The binder covers a mostly helical surface of a ClbS/DfsB family four-helix bundle protein from a Caldilineaceae bacterium, along with some adjoining loop residues. Hydrophobic, polar and charged side chains all line this site.

Target sequence: MYMKTHILSALREEFDHWERVLADLSEEQIHAVPQPDELSLKDELAHLWAWQQRSIARLAAGVNNTEPQMPAWWPDATVTRPEESDDHEAVTDRINAQIYEAYRDRPWTQVYTQWRTDFLRFLELGEAITEPALLDASRFSWLNGYSLADVLLGSYDHHQEHLEKLLARL

Starting minibinder, 82 residues: MISAEEVKKILEKYLAGVWFFPKPDVAHLFFRLNGKYYLYSDYYGETELIEFDTFEELLAKALELVEKFEITEEEIMAPPIY

In silico complex, binder last:
Amino acid sequence: MYMKTHILSALREEFDHWERVLADLSEEQIHAVPQPDELSLKDELAHLWAWQQRSIARLAAGVNNTEPQMPAWWPDATVTRPEESDDHEAVTDRINAQIYEAYRDRPWTQVYTQWRTDFLRFLELGEAITEPALLDASRFSWLNGYSLADVLLGSYDHHQEHLEKLLARL
Amino acid sequence: MISAEEVKKILEKYLAGVWFFPKPDVAHLFFRLNGKYYLYSDYYGETELIEFDTFEELLAKALELVEKFEITEEEIMAPPIY
Repeated sequence: MYMKTHILSALREEFDHWERVLADLSEEQIHAVPQPDELSLKDELAHLWAWQQRSIARLAAGVNNTEPQMPAWWPDATVTRPEESDDHEAVTDRINAQIYEAYRDRPWTQVYTQWRTDFLRFLELGEAITEPALLDASRFSWLNGYSLADVLLGSYDHHQEHLEKLLARL
Repeated sequence: MISAEEVKKILEKYLAGVWFFPKPDVAHLFFRLNGKYYLYSDYYGETELIEFDTFEELLAKALELVEKFEITEEEIMAPPIY
């Protein structure tokens, strides 16, 4: 099995799993805050959707052979980014706080619809990238030594992490 | 050469695309999908995908590569920010 097909199949299974879980949730489950310092499911899905916007920007740049047009919440060139810091977690935590403030007032139906649309777009872009382009860690200078396969795998791992958390709560 | 303890920490934390680049034209990508662990290797254009059932098997292989190529921290790239 080719590596591209293997990765995209896993992402599609993950999307389908999320869809099955989300379809059965009540309004109470969607908006419940488990602990004072934790996110509701609505805010967790908005967080996943926001990071997926960055992943889409990078995949689209790969398909179009352009530089990525990052989402507005991504730090500009004057701010230290996670890939430029030895303490990726601290920088990522700052970005996550900015994402929360940007999307906290979005209703569930908007968050769900946008997350779903962008997950499907993410899969479509992944299919459009050839396997050599996907795996080549040196092909896109703006990936700083990562490949587009890392973008796919990162989204998979990120969604798995949150899905495992959600399932443990139910 | 990176220590076994540090390799384990990296692979436990960042199993969504950890690369070893021990020398030009040799690359090793460690990742996980659907409860399995994988090593994709590109050795001068010859590619191989190996599947492991457990993290411990993957780690054993990673430590074998560290010793074989005397891999340093600078030759390892942690997973990208998603």

All structures and binding effects described here are computed, and none is measured. Each trial alters the template, meaning the best design so far, and is judged against it.

Problem 1. Binder F31, on strand 2, rests against target M3 and L153. What does F31R do?

Solution. Predicted affinity decreases, and the variant cannot be placed reliably on the target. Arginine's charge is probably a poor match for these hydrophobic neighbours. The template keeps F31.

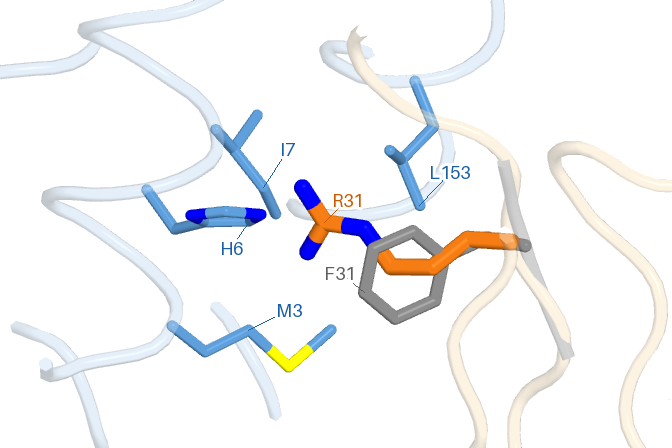
F31R overlaid on the template's pose, with the old side chain gray, the new one orange, and target M3, H6, I7 and L153 blue. Throughout, dashed lines are the polar contacts of just the one model drawn; the text goes by what most predictions agree on, which may be fewer bonds.

Problem 2. Binder loop residue P79 only grazes target Y146. How does P79G fare?

Solution. Predicted binding is stronger, and G79 enters the template. It makes a backbone hydrogen bond to Y146, while binder P80 gains contact with target H88. Glycine's flexibility may let the loop settle more comfortably.

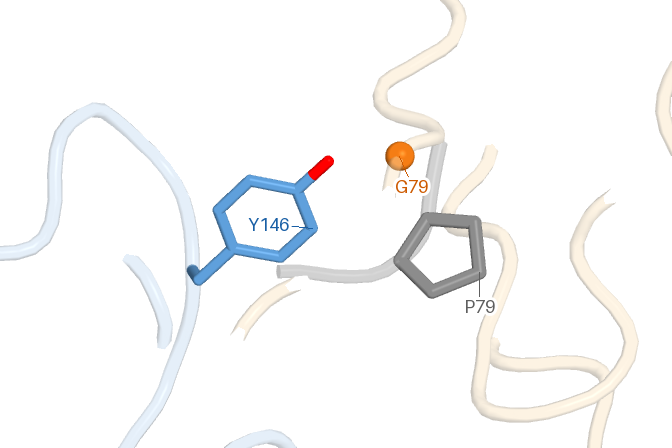
P79G beside target Y146.

Problem 3. On binder strand 3, Y40 contacts target M1, M3 and L135. What follows from Y40V?

Solution. Predicted affinity decreases sharply, and no dependable bound arrangement emerges. Valine is probably too short to cover the hydrophobic patch that the aromatic ring spans. Y40 stays.

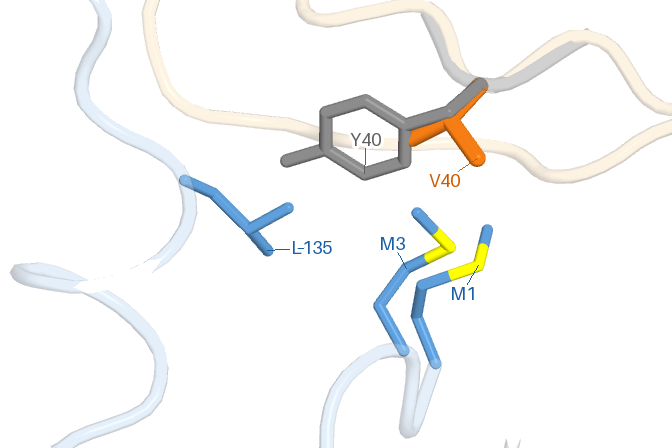
Y40V overlaid on the template's pose, with target M1, M3 and L135.

Problem 4. Binder R32, on strand 2, forms a salt bridge with target D157. What is the effect of R32E?

Solution. The predicted effect is negative, so R32 remains. Glutamate loses the bridge and only brushes target Y156. Other contacts rearrange, including losses at binder G79 and P80, but the simplest explanation is that an acid cannot pair with D157.

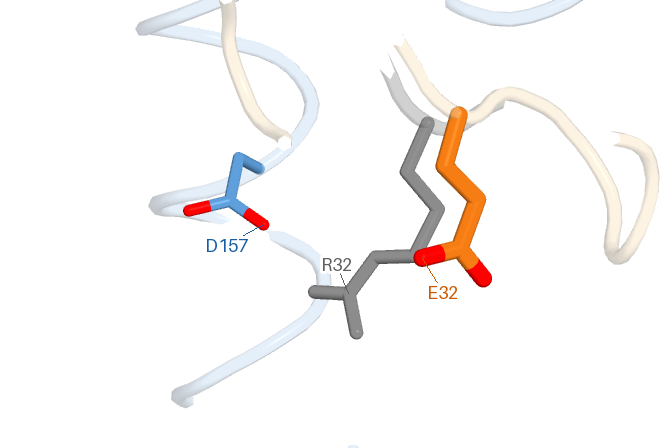
R32E near target D157.

Problem 5. G17, on binder strand 1, makes only faint contact with target D150. How does G17A compare?

Solution. Predicted affinity increases greatly, and A17 joins the template. Its methyl group meets target L153, plausibly filling a small hydrophobic gap. Alanine may also steady the strand.

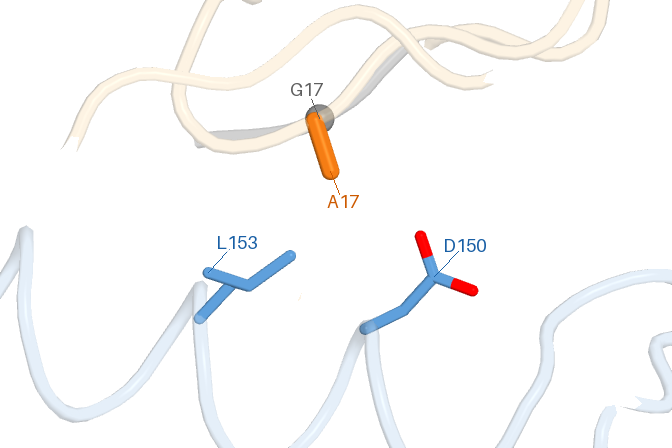
G17A with target D150 and L153.

Problem 6. Binder Y14, in helix 1, skims target H88, and binder loop residue A16 lies against target D157. What do Y14R and A16I do together?

Solution. Predicted binding is weaker, and neither is kept. R14 forms salt bridges with target D157 and E164 and touches E161, while I16 contacts target L153 and D157. However, binder A17 loses L153, and binder Y38 loses target H6. The new contacts may displace better ones, though neither substitution can be blamed individually.

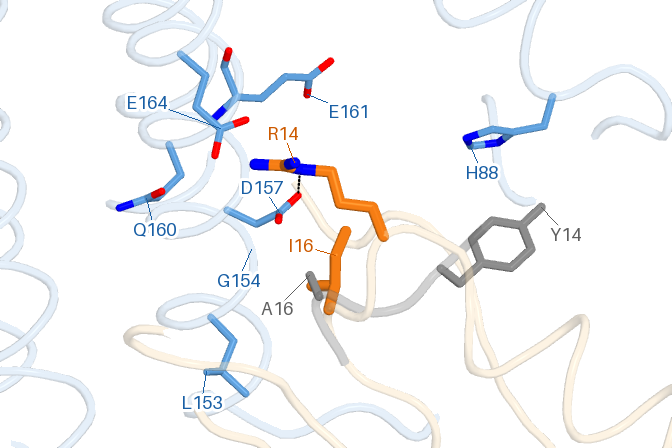
Y14R and A16I among target H88, L153, D157, E161 and E164.

Problem 7. Binder loop residue G79 has a backbone hydrogen bond to target Y146. What happens with G79P in the present template?

Solution. Predicted affinity decreases, so G79 stays. Proline retains the hydrogen bond here and also leans on Y146, so the contacts do not explain the result. Glycine's advantage may lie in backbone freedom rather than in that bond.

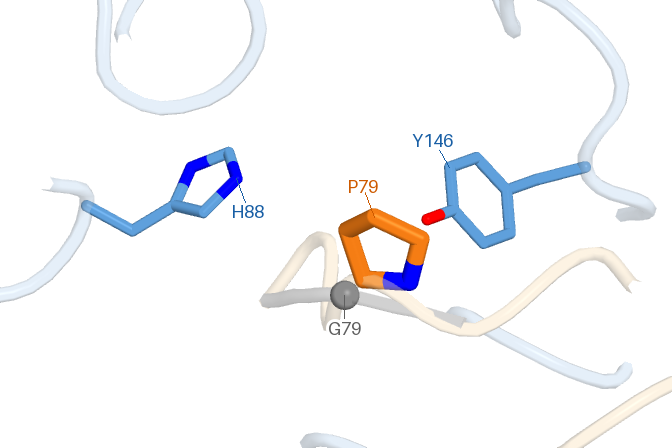
G79P with target H88 and Y146.

Problem 8. Binder loop residue N34 makes a backbone hydrogen bond to target Y156. Does N34L matter?

Solution. Predicted binding is essentially unchanged, and the template keeps N34. Leucine preserves the bond and adds contact with target A10, which apparently offers little net benefit.

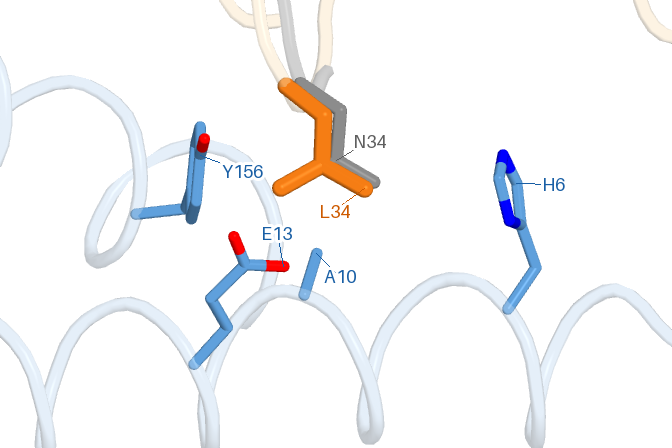
N34L near target A10, E13 and Y156.

Problem 9. Binder A16 sits in a loop against target D157. What does A16G do?

Solution. The predicted effect is negative, and A16 is retained. Glycine scarcely reaches target L153 and D157, and the binder's C-terminal loop trades contacts, losing those from G79 to target Y146 and P80 to target H88. The methyl group probably helps seat the binder.

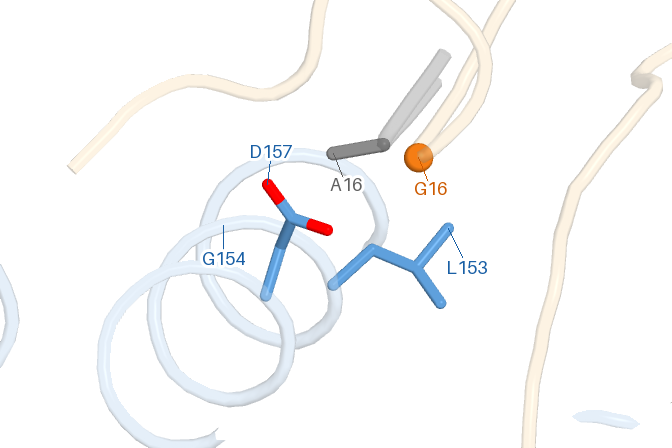
A16G with target L153, G154 and D157.

Problem 10. Binder A17 touches target L153, while binder loop residue M77 covers target G145 and Y146. How do A17M and M77I fare together?

Solution. Predicted binding is much weaker, and both are dropped. M17 contacts target D150 and L153, I77 keeps only Y146, and binder I81 loses target G154. Crowding at position 17 is plausible, but its effect cannot be separated from that of M77I.

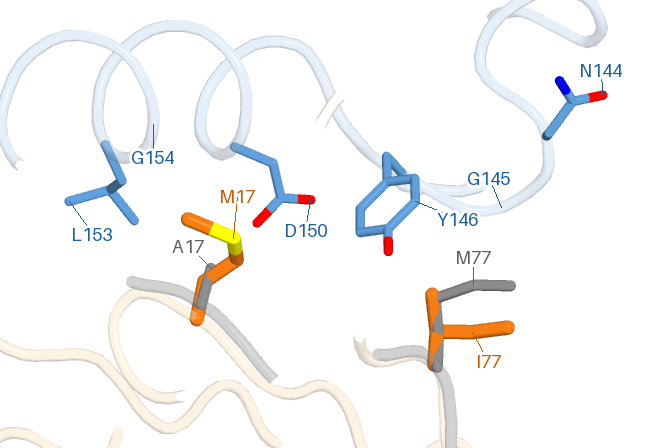
A17M and M77I with target G145, Y146, D150 and L153.

Problem 11. Binder A17 faces target L153 from strand 1. What results from A17E?

Solution. Predicted affinity decreases steeply, so alanine stays. Glutamate gives up L153 and presses against target D150, and binder I81 again loses target G154. Repulsion between the acids likely compounds the cost of a larger side chain.

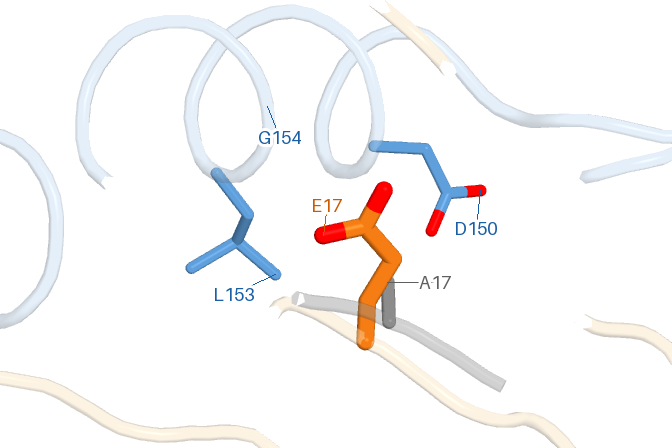
A17E beside target D150, L153 and G154.

Problem 12. Binder N34 holds target Y156 through a backbone hydrogen bond. How does N34D compare?

Solution. Predicted binding is weaker, leaving the template as it is. The bond survives, so the contacts give no direct explanation. One possibility is that aspartate's negative charge is unwelcome near target E13.

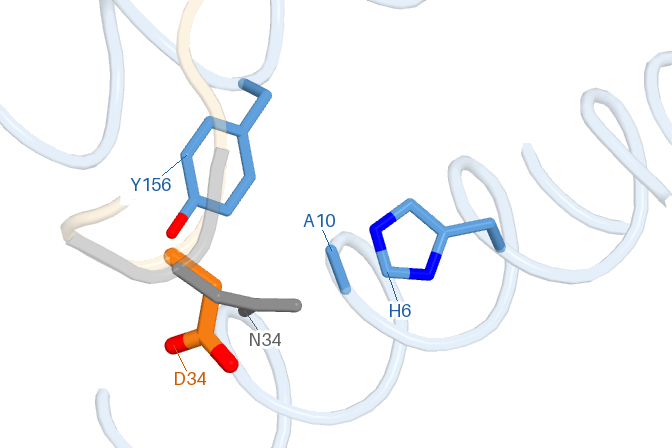
N34D with target H6, A10 and Y156.

Problem 13. The binder's C-terminal Y82 rests on target W51 and makes a backbone hydrogen bond to target R54. What does Y82V change?

Solution. The predicted effect is about neutral, and Y82 remains. Valine keeps both interactions and also touches target G154 and H158, while binder Y14 gains a hydrogen bond to target H88. An aromatic ring seems dispensable at the terminus.

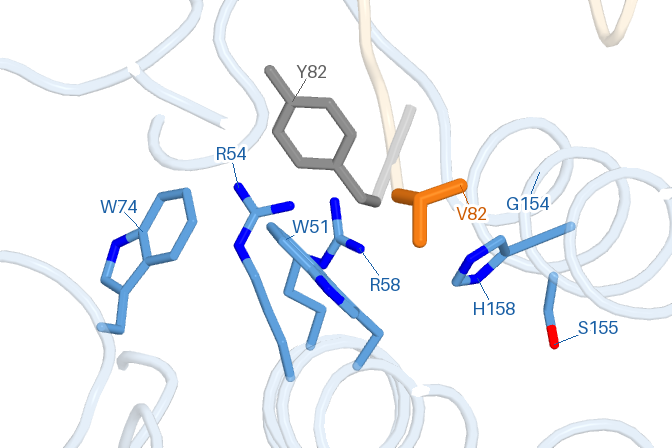
Y82V among target W51, R54, G154 and H158.

Problem 14. Binder F31 now contacts target M3, H6 and L153, and binder N34 has its backbone bond to target Y156. What do F31H and N34R do together?

Solution. Predicted affinity increases, and both enter the template. H31 keeps M3 and L153 and hydrogen-bonds to H6. R34 retains the backbone bond and adds a salt bridge to target E13, a hydrogen bond to target S9 and contact with target A10. Binder L29 and L33 also gain L153, and binder L49 gains H6. Better polar pairing with preserved packing may explain the gain, though neither substitution is tested alone.

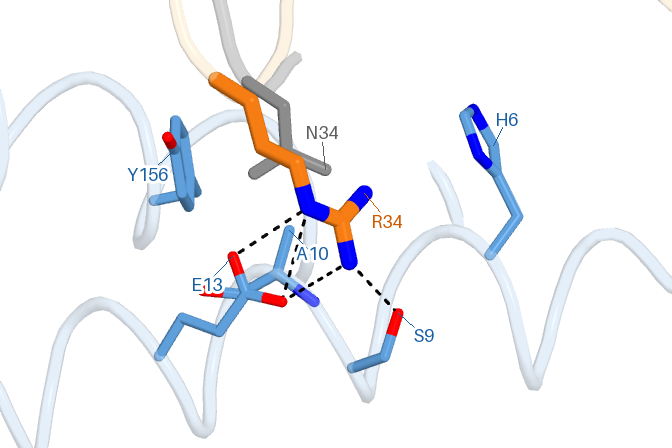
N34R with target S9, A10, E13 and Y156.

Problem 15. Binder A17 still lies against target L153. What is the effect of A17I?

Solution. Predicted binding is weaker, and A17 stays. Isoleucine touches target D150 and L153, but binder R32 loses its bridge to target D157, and binder F21 and L29 lose target A137 and L153, respectively. The branched side chain probably wedges the surfaces apart.

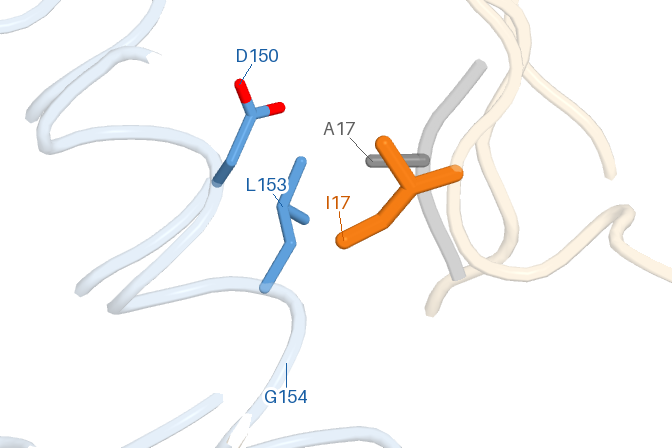
A17I beside target D150, L153 and G154.

The best design overall carries G17A, F31H, N34R and P79G. Its predicted binding is much stronger than that of the start, and its interface is modelled with confidence.

Final sequence: MISAEEVKKILEKYLAAVWFFPKPDVAHLFHRLRGKYYLYSDYYGETELIEFDTFEELLAKALELVEKFEITEEEIMAGPIY

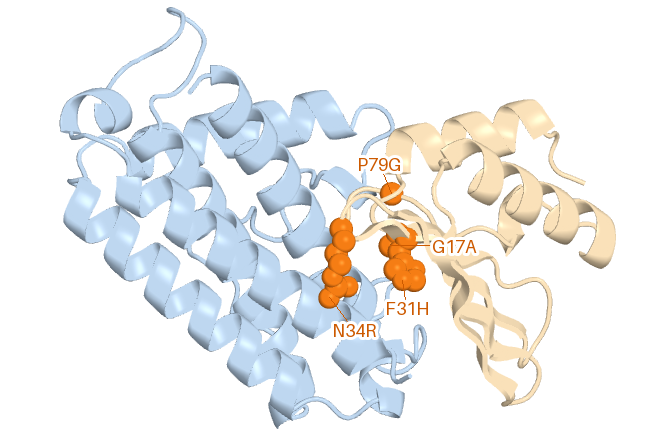
The final complex, with the target pale blue, the binder pale orange and the side chains that differ from the start as orange spheres.

The predictions favor a binder that fits closely around target D150, L153 and D157. Alanine suits binder position 17, where glycine seems too small and every variant with a larger residue fares worse. Alanine is also preferred at 16. Binder W19 hydrogen-bonds to D150, and a positive side chain at 32 pairs with D157.

For hydrophobic cover, the predictions favor the large ring of binder Y40 over target M3 and L135. Binder L33, which is never varied, contacts target H6, I7, A10, L153 and Y156. Histidine at binder position 31 and arginine at 34 are favored as a pair, reaching target H6 and E13. In the binder's C-terminal loop, glycine is preferred at 79, beside target Y146, while 82 accepts tyrosine or valine.

The predictions argue against acids at binder positions 17, 32 and 34, arginine at 31, valine at 40, proline at 79, and added bulk at 17, even when it brings new contacts.